Substitutions in a minibinder against a PTS EIIA type-4 domain-containing protein

The target was a PTS EIIA type-4 domain-containing protein from Eubacteriales.

Target sequence: MSLSSSCEVKNERKGGSFMLIIMTHGDFAEGILNSARMILGEIPDVYTICIQPEMGPSQIKDEFLSIANQAKDGEHLTVMVDIVSGTPCNVSVQMSEQFENYTVLSGLNLAMLIQFIMNDDAPSQQIRAEDALTEARRQTINVLEAFRQR

Starting binder sequence: GNYWFIVDGEVFDEDEFREKAEEAIKNGGSVRELSSLLLHIQVLLSAEYRYLRNEGPDPEVEENIRRAKRLFRKLKKKRAEQYKEEAAAQ

Backbone model:
């Protein structure tokens, strides 16, 4: 009877996929994910950590681990953080000691997130992350200067 | 068109963008270039679908969606091929 497992399977994932954690000061992580949904629709396997002013470092690490430990053996864990030299970045670097298949990107913007999600053909998660980082930089422009150059 | 594409800092109207996409389909391009074109088409598709949802049926918009989907499919196939070529060159 209970073997009708076609319904939602909480925290049970096949290997070979990715997990993405977006970790930011405040609610930016949830907001940017919502913005990405406007463009892409549903986005599975993406988690957010919105650091609030009252959260200390060990509380943040615990929340990170509660998500990251759900990754299956061999899954690549990618972390996107808002800016360098902040708590999201520092915690992400500290966690690198615990994960072999692990990438941290900073300077999160909507182009980075969307490009990462869309690039399901990349031959590795490292290449996927680098392509997303490249697009993030390409979309950071002075728009009216681009029109003047036309 | 009133829709502008800005790719790698350069501005294209709809016809110019389509020509750039067709060139990449025919002659290939870097993974970076193909990925950027795919992203721009996805953003366009999102905007066109939202227009139809809010403004109702529009034959011109429906045709733009069909054209954009065709370009997307071809560019994605080309990117998969380019990834294989870049791996083989290492």
């Amino acid at each position: 009877m209970s073997l009708s497992s076609s319904c939602e399977v909480k925290n049970e994932r096949k290997g070979g996929s990715f997990m993405l954690i977006i970790m930011t000061h405040g609610d930016f992580a949830e907001g940017i994910l919502n913005s990405a949904r406007m463009i892409l629709g549903e986005i599975p396997d993406v988690y957010t950590i919105c650091i609030q002013p009252e959260m200390g470092p060990s509380q943040i690490k615990d929340e990170f681990l509660s998500i990251a430990n759900q990754a299956k053996d061999g899954e690549h864990l990618t972390v996107m953080v808002d800016i360098v030299s902040g708590t999201p970045c520092n915690v992400s670097v500290q966690m690198s000691e615990q994960f072999e298949n692990y990438t941290v990107l900073s300077g999160l913007n909507l182009a980075m997130l969307i490009q990462f999600i869309m690039n399901d053909d990349a031959p590795s998660q490292q290449i996927r992350a680098e392509d997303a980082l490249t697009e993030a930089r390409r979309q950071t422009i002075n728009v009216l200067e681009a029109f003047r150059q036309r | 068109g009133n829709y502008w594409f800005i790719v790698d800092g350069e501005v294209f109207d709809e016809d110019e963008f389509r020509e750039k996409a067709e060139e990449a389909i025919k002659n290939g391009g870097s993974v970076r270039e193909l990925s950027s074109l795919l992203l721009h088409i996805q953003v366009l598709l999102s905007a066109e679908y939202r227009y139809l949802r809010n403004e109702g049926p529009d034959p011109e918009v429906e045709e733009n969606i069909r054209r954009a989907k065709r370009l997307f499919r071809k560019l994605k196939k080309k990117r998969a091929e380019q990834y294989k070529e870049e791996a083989a060159a290492q």

All structures and binding outcomes here were predicted by computer, and none was measured.

In the presence of R79Y, predicted binding appeared greatly diminished relative to the starting design, the initial baseline. R79, in the binder's third helix, had hydrogen-bonded to and packed against target N119 and formed a salt bridge with target D121. The variant could not be placed reliably on the target, suggesting that this acidic patch suited a flexible, positive side chain better than a neutral ring.

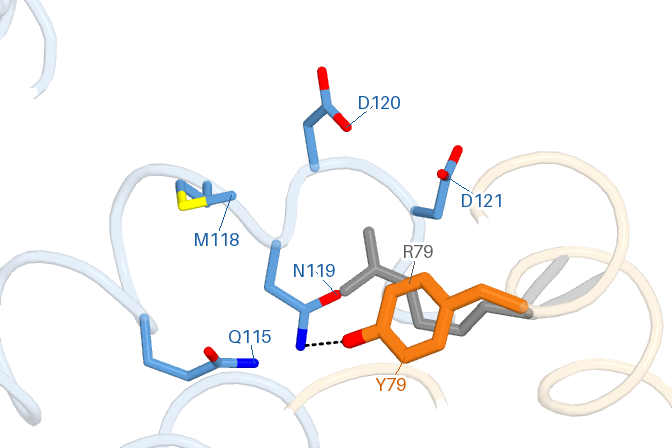
R79Y near target N119 and D121, with the old side chain gray, the new one orange and target residues blue. Only one of the repeated predictions is pictured each time, with dashes for its possible hydrogen bonds; the discussion ignores those that don't recur across predictions.

The model suggested that V11W, S35T and Y83N together left affinity far lower than before. V11, in the second strand, had packed against target A146, F147 and R150, and S35, in the second helix, had made a backbone hydrogen bond to target Q115. Y83, in the third helix, had hydrogen-bonded to target N119 and D131 and lain against D121, A122, P123 and I127. No dependable pose emerged, and the loss could not be assigned to one substitution.

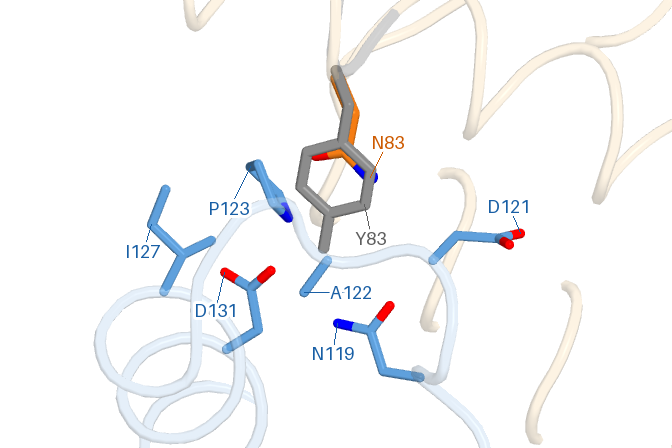
Y83N, laid onto the earlier design's pose, near target N119, P123, I127 and D131.

In terms of predicted binding, F72M with Y83Q made the binder inferior to the baseline. F72, also in the third helix, had packed on target M118. Both substitutions exchanged a rigid ring for a flexible chain, which may have supplied less packing surface, but the variant's placement was too uncertain to tell.

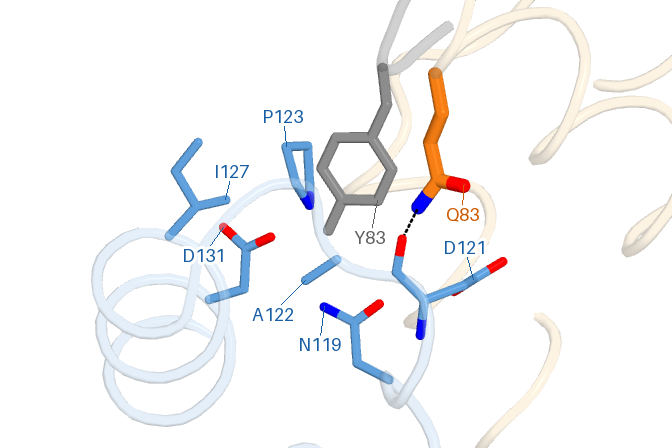
Y83Q near target N119, P123, I127 and D131.

With F12W and Y83L, modelled binding appeared diminished. Position 12, in the second strand, only grazed target R150 with either ring. L83 retained just the packing on target P123, and binder S35 and L39 lost contacts with target Q115 and E135, respectively. Leucine has neither tyrosine's reach nor its hydroxyl, so hydrophobicity alone was probably insufficient at 83.

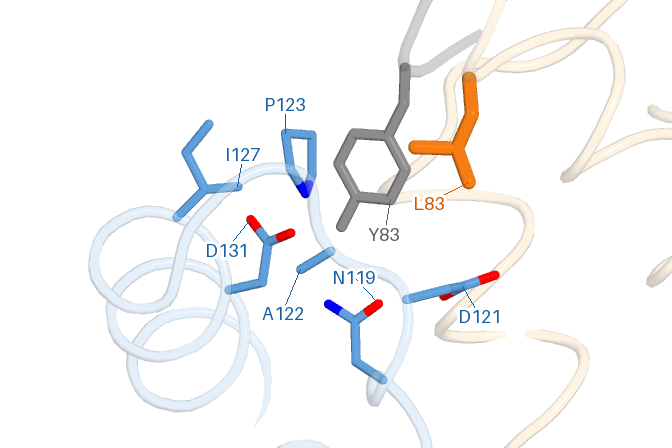
Y83L near target N119, P123, I127 and D131.

The model suggested that E16Y with L39N lowered affinity. E16, in the first helix, had formed a salt bridge with target R150; tyrosine made no lasting contact, and binder V11 and D13 also lost bonds to R150. L39, in the second helix, traded packing on target I114, Q115 and E135 for a hydrogen bond to Q115, probably poor compensation for a well-packed leucine.

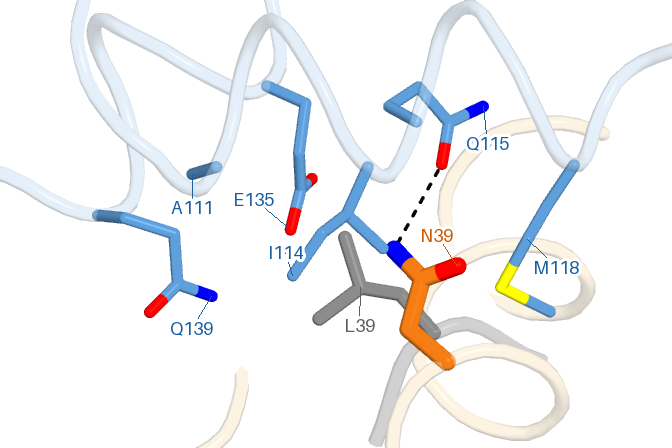
L39N near target I114, Q115 and E135.

D13E was expected to leave the binder on par with the baseline. D13, in a loop, had formed a salt bridge with target R150, which the longer glutamate merely brushed. Binder V11 lost its hydrogen bond to R150, while L39 and K76 gained packing on target A111 and D121, respectively. The bridge seemed dispensable, or its loss was offset.

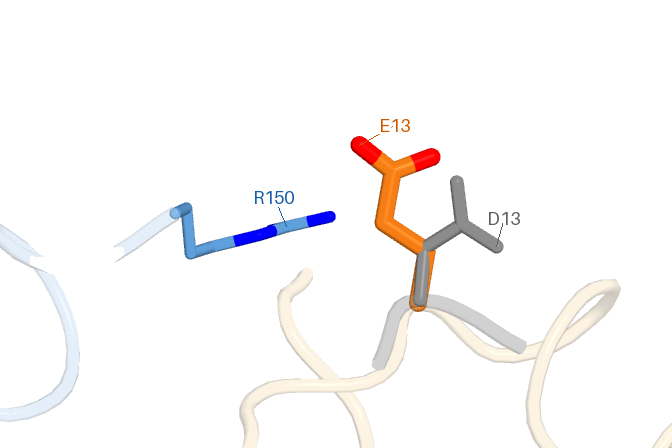
D13E beside target R150.

In the presence of W4E, predicted binding appeared unaffected. The loop residue W4 had packed on target F147 and R150. Glutamate still touched F147 and formed a salt bridge with R150, while binder D13 lost its own. The target arginine may simply have swapped acidic partners.

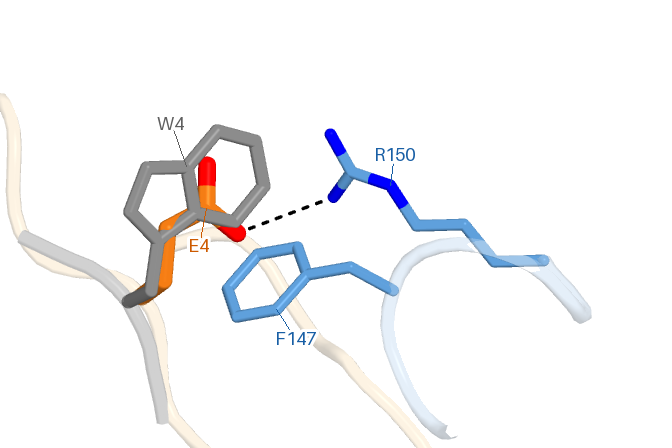
W4E beside target F147 and R150.

The model suggested that S46F, K76Y and Y83N left affinity lower than before. S46, in the second helix, had hydrogen-bonded to the backbone of target M38 and packed on target I39. K76, in the third, had formed salt bridges with target D120 and D121. The new rings could supply neither the serine's hydroxyl nor the lysine's charge, but with Y83 also gone and no reliable pose, the cause stayed unresolved.

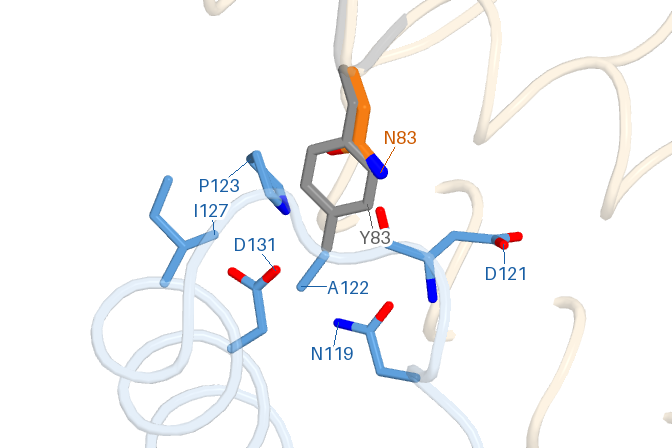
Y83N, laid onto the earlier design's pose, near target D121, P123, I127 and D131.

For predicted binding, D13N put the binder level with the baseline. The neutral asparagine gave up the salt bridge and only skimmed target R150. As with D13E, this implied that the bridge added little, perhaps because binder E16 already paired with that arginine.

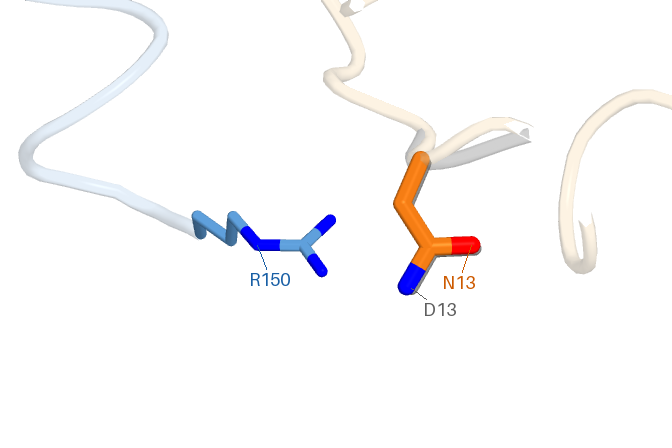
D13N beside target R150.

In the presence of R32A, modelled binding appeared enhanced. R32, in the second helix, had packed on target T134 and R138 and made a backbone hydrogen bond to R138, but had also held two positive charges close together. Alanine made only glancing contact, and a hydrogen bond to target D131 passed from binder Y83 to S35. Relief of repulsion plausibly outweighed the lost packing. This variant became the baseline.

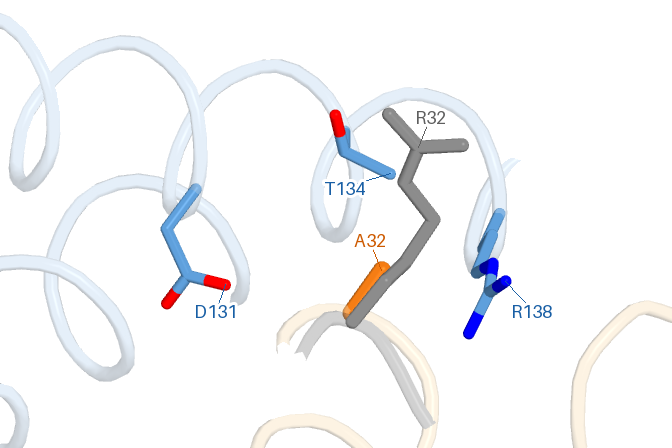
R32A near target D131, T134 and R138.

The model suggested that D8Y, E16W and S36T left affinity about where it was. The loop residue D8 had formed a salt bridge with target R138, and E16 one with R150; both bridges disappeared, and binder W4 lost its packing. In the second helix, T36 kept serine's hydrogen bond to target E135 and added bonds to E135 and R138. Gains and losses may have cancelled, and the baseline stayed unchanged.

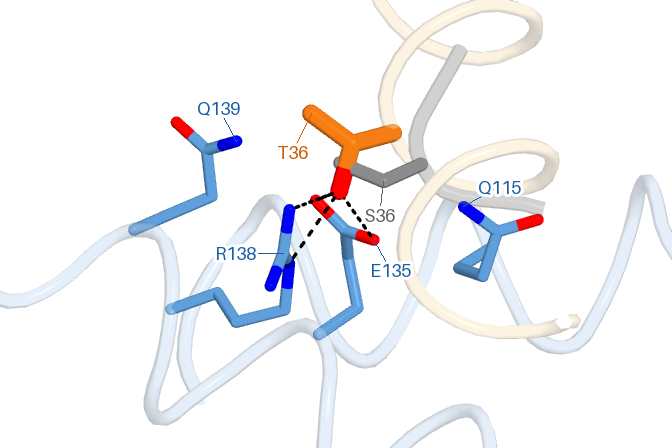
S36T near target E135 and R138.

In terms of predicted binding, E33D with S35G made the binder superior to the baseline. In the second helix, E33 had hardly touched target R138, whereas the shorter aspartate formed a salt bridge with it. G35 lost serine's hydrogen bond to target D131 but kept the backbone bond to Q115. Binder S36 gained a hydrogen bond to target R138, and L39 and K76 gained packing. Better charge pairing or a closer-seated helix could have explained the gain. Both substitutions joined R32A in the baseline.

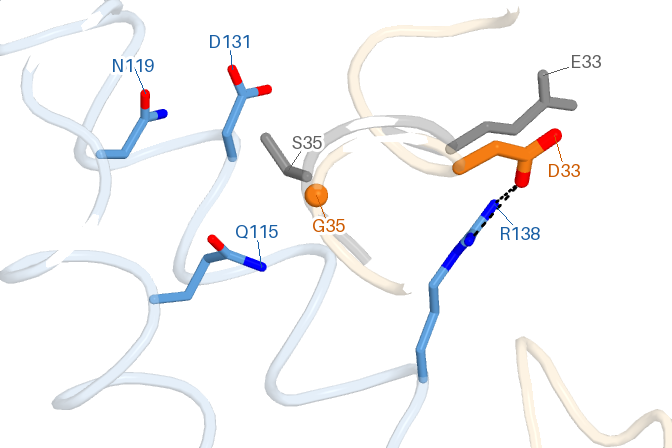
S35G and E33D near target Q115, D131 and R138.

With V43F and Y83W, predicted binding appeared sharply diminished. Position 43, in the second helix, packed on target I39 as either residue. W83 preserved most of tyrosine's packing but lacked the hydrogen bonds that Y83 made to target N119 and D131 in this baseline. The pose shifted, and binder K76 lost its salt bridge to target D121. The missing hydroxyl or either bulkier side chain could have been responsible.

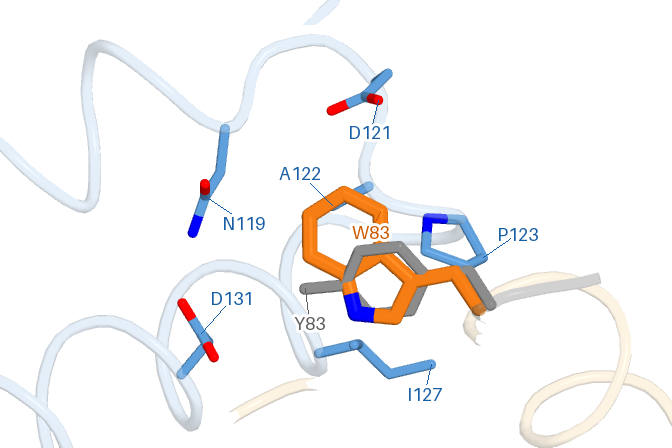
Y83W near target N119, P123, I127 and D131.

The model suggested that F12Y, A32P and L38F left affinity much lower than before. Y12 lost a faint contact with target R150, P32 kept alanine's backbone hydrogen bond to target R138, and F38, in the second helix, packed on target M118, which leucine had only grazed. Binder D8 and S36 each lost a contact with R138, and D13 its bridge to R150. These changes hardly explained so large a drop, although proline can strain a helix.

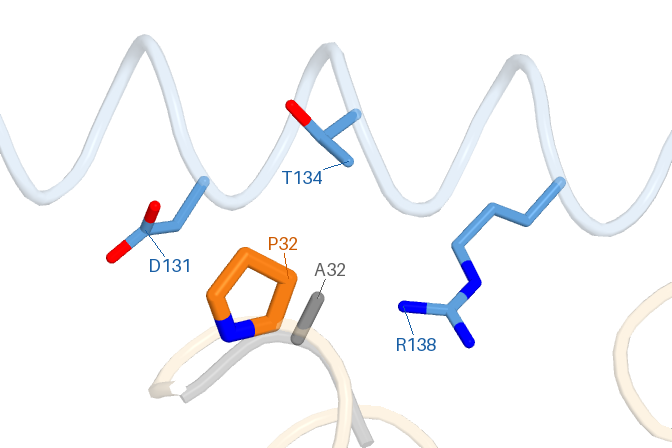
A32P near target D131, T134 and R138.

D8N, E16R and R79H were predicted to make the binder inferior to the baseline. N8 still packed on target R138 but lost the salt bridge, and R16 made no stable contact where glutamate had paired with target R150. H79 hydrogen-bonded to target D121, giving up arginine's salt bridge there and its hydrogen bonds to Q115 and N119. Since positions 8 and 16 had tolerated losing their bridges in another variant, suspicion fell on losing R79 or on introducing a positive charge near R150.

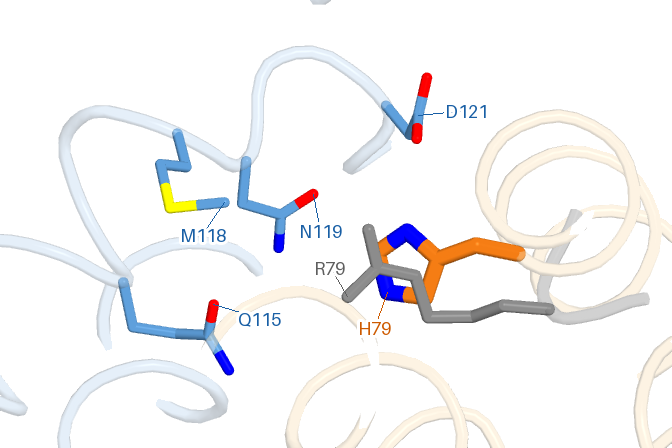
R79H near target Q115, N119 and D121.

In the presence of N2K, H40N and A80K, modelled binding appeared enhanced. Position 2, in a loop, had no persistent target contact before or after, and N40, in the second helix, lost histidine's marginal contact with target Q139. K80, in the third helix, packed on target D121 as alanine had. Added positive charge near that aspartate might have helped, but no new salt bridge formed and the contacts left the gain unexplained. All three substitutions were kept.

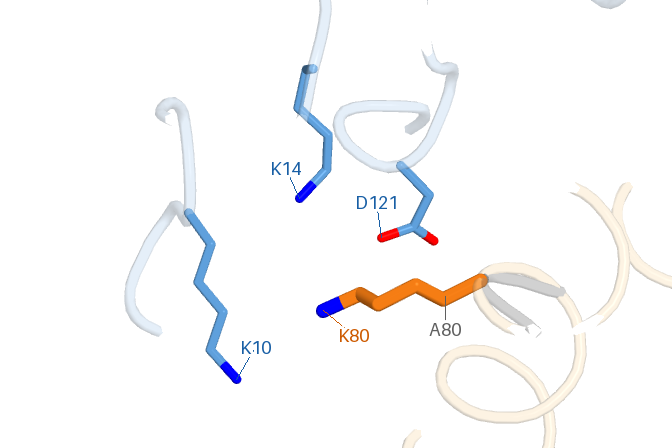
A80K, with the old binder laid onto the new pose, near target K10, K14 and D121.

That variant was the best overall. It carried N2K, R32A, E33D, S35G, H40N and A80K, had a confidently modelled interface, and was predicted to bind far better than the starting design.

Final binder sequence: GKYWFIVDGEVFDEDEFREKAEEAIKNGGSVADLGSLLLNIQVLLSAEYRYLRNEGPDPEVEENIRRAKRLFRKLKKKRKEQYKEEAAAQ

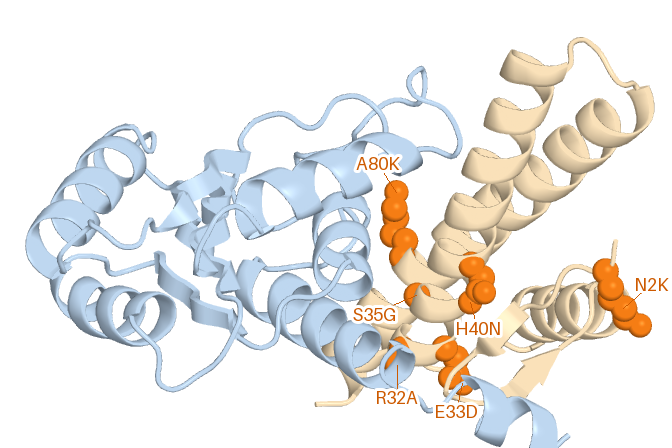
The whole final complex, with the target pale blue, the binder pale orange and side chains that differ from the start as orange spheres.

Taken together, the predictions favored a third helix offering positive side chains, R79 and K76, to the acidic loop at target D120 and D121, along with a tyrosine at 83 that both packed on target P123 and I127 and hydrogen-bonded to N119 and D131. Every variant replacing R79 or Y83 fared worse, although only R79Y was tested alone. Near target R138, they favored a small, uncharged residue at binder position 32, an acid at 33 paired with glycine at 35, and a hydroxyl at 36.

The favored design also kept hydrophobic L39 against target A111 and I114, F72 against M118, and V11 against A146 and F147, with Q42 and S46 hydrogen-bonding to the target backbone, though none of these was tested individually. Binder positions 4 and 13, near target R150, were more forgiving. The predictions argued against a positive charge beside target R138 and against losing the charge at 79. Less certainly, they disfavored a polar residue at binder position 39, proline at 32, and bulky rings at 38, 43 or 46.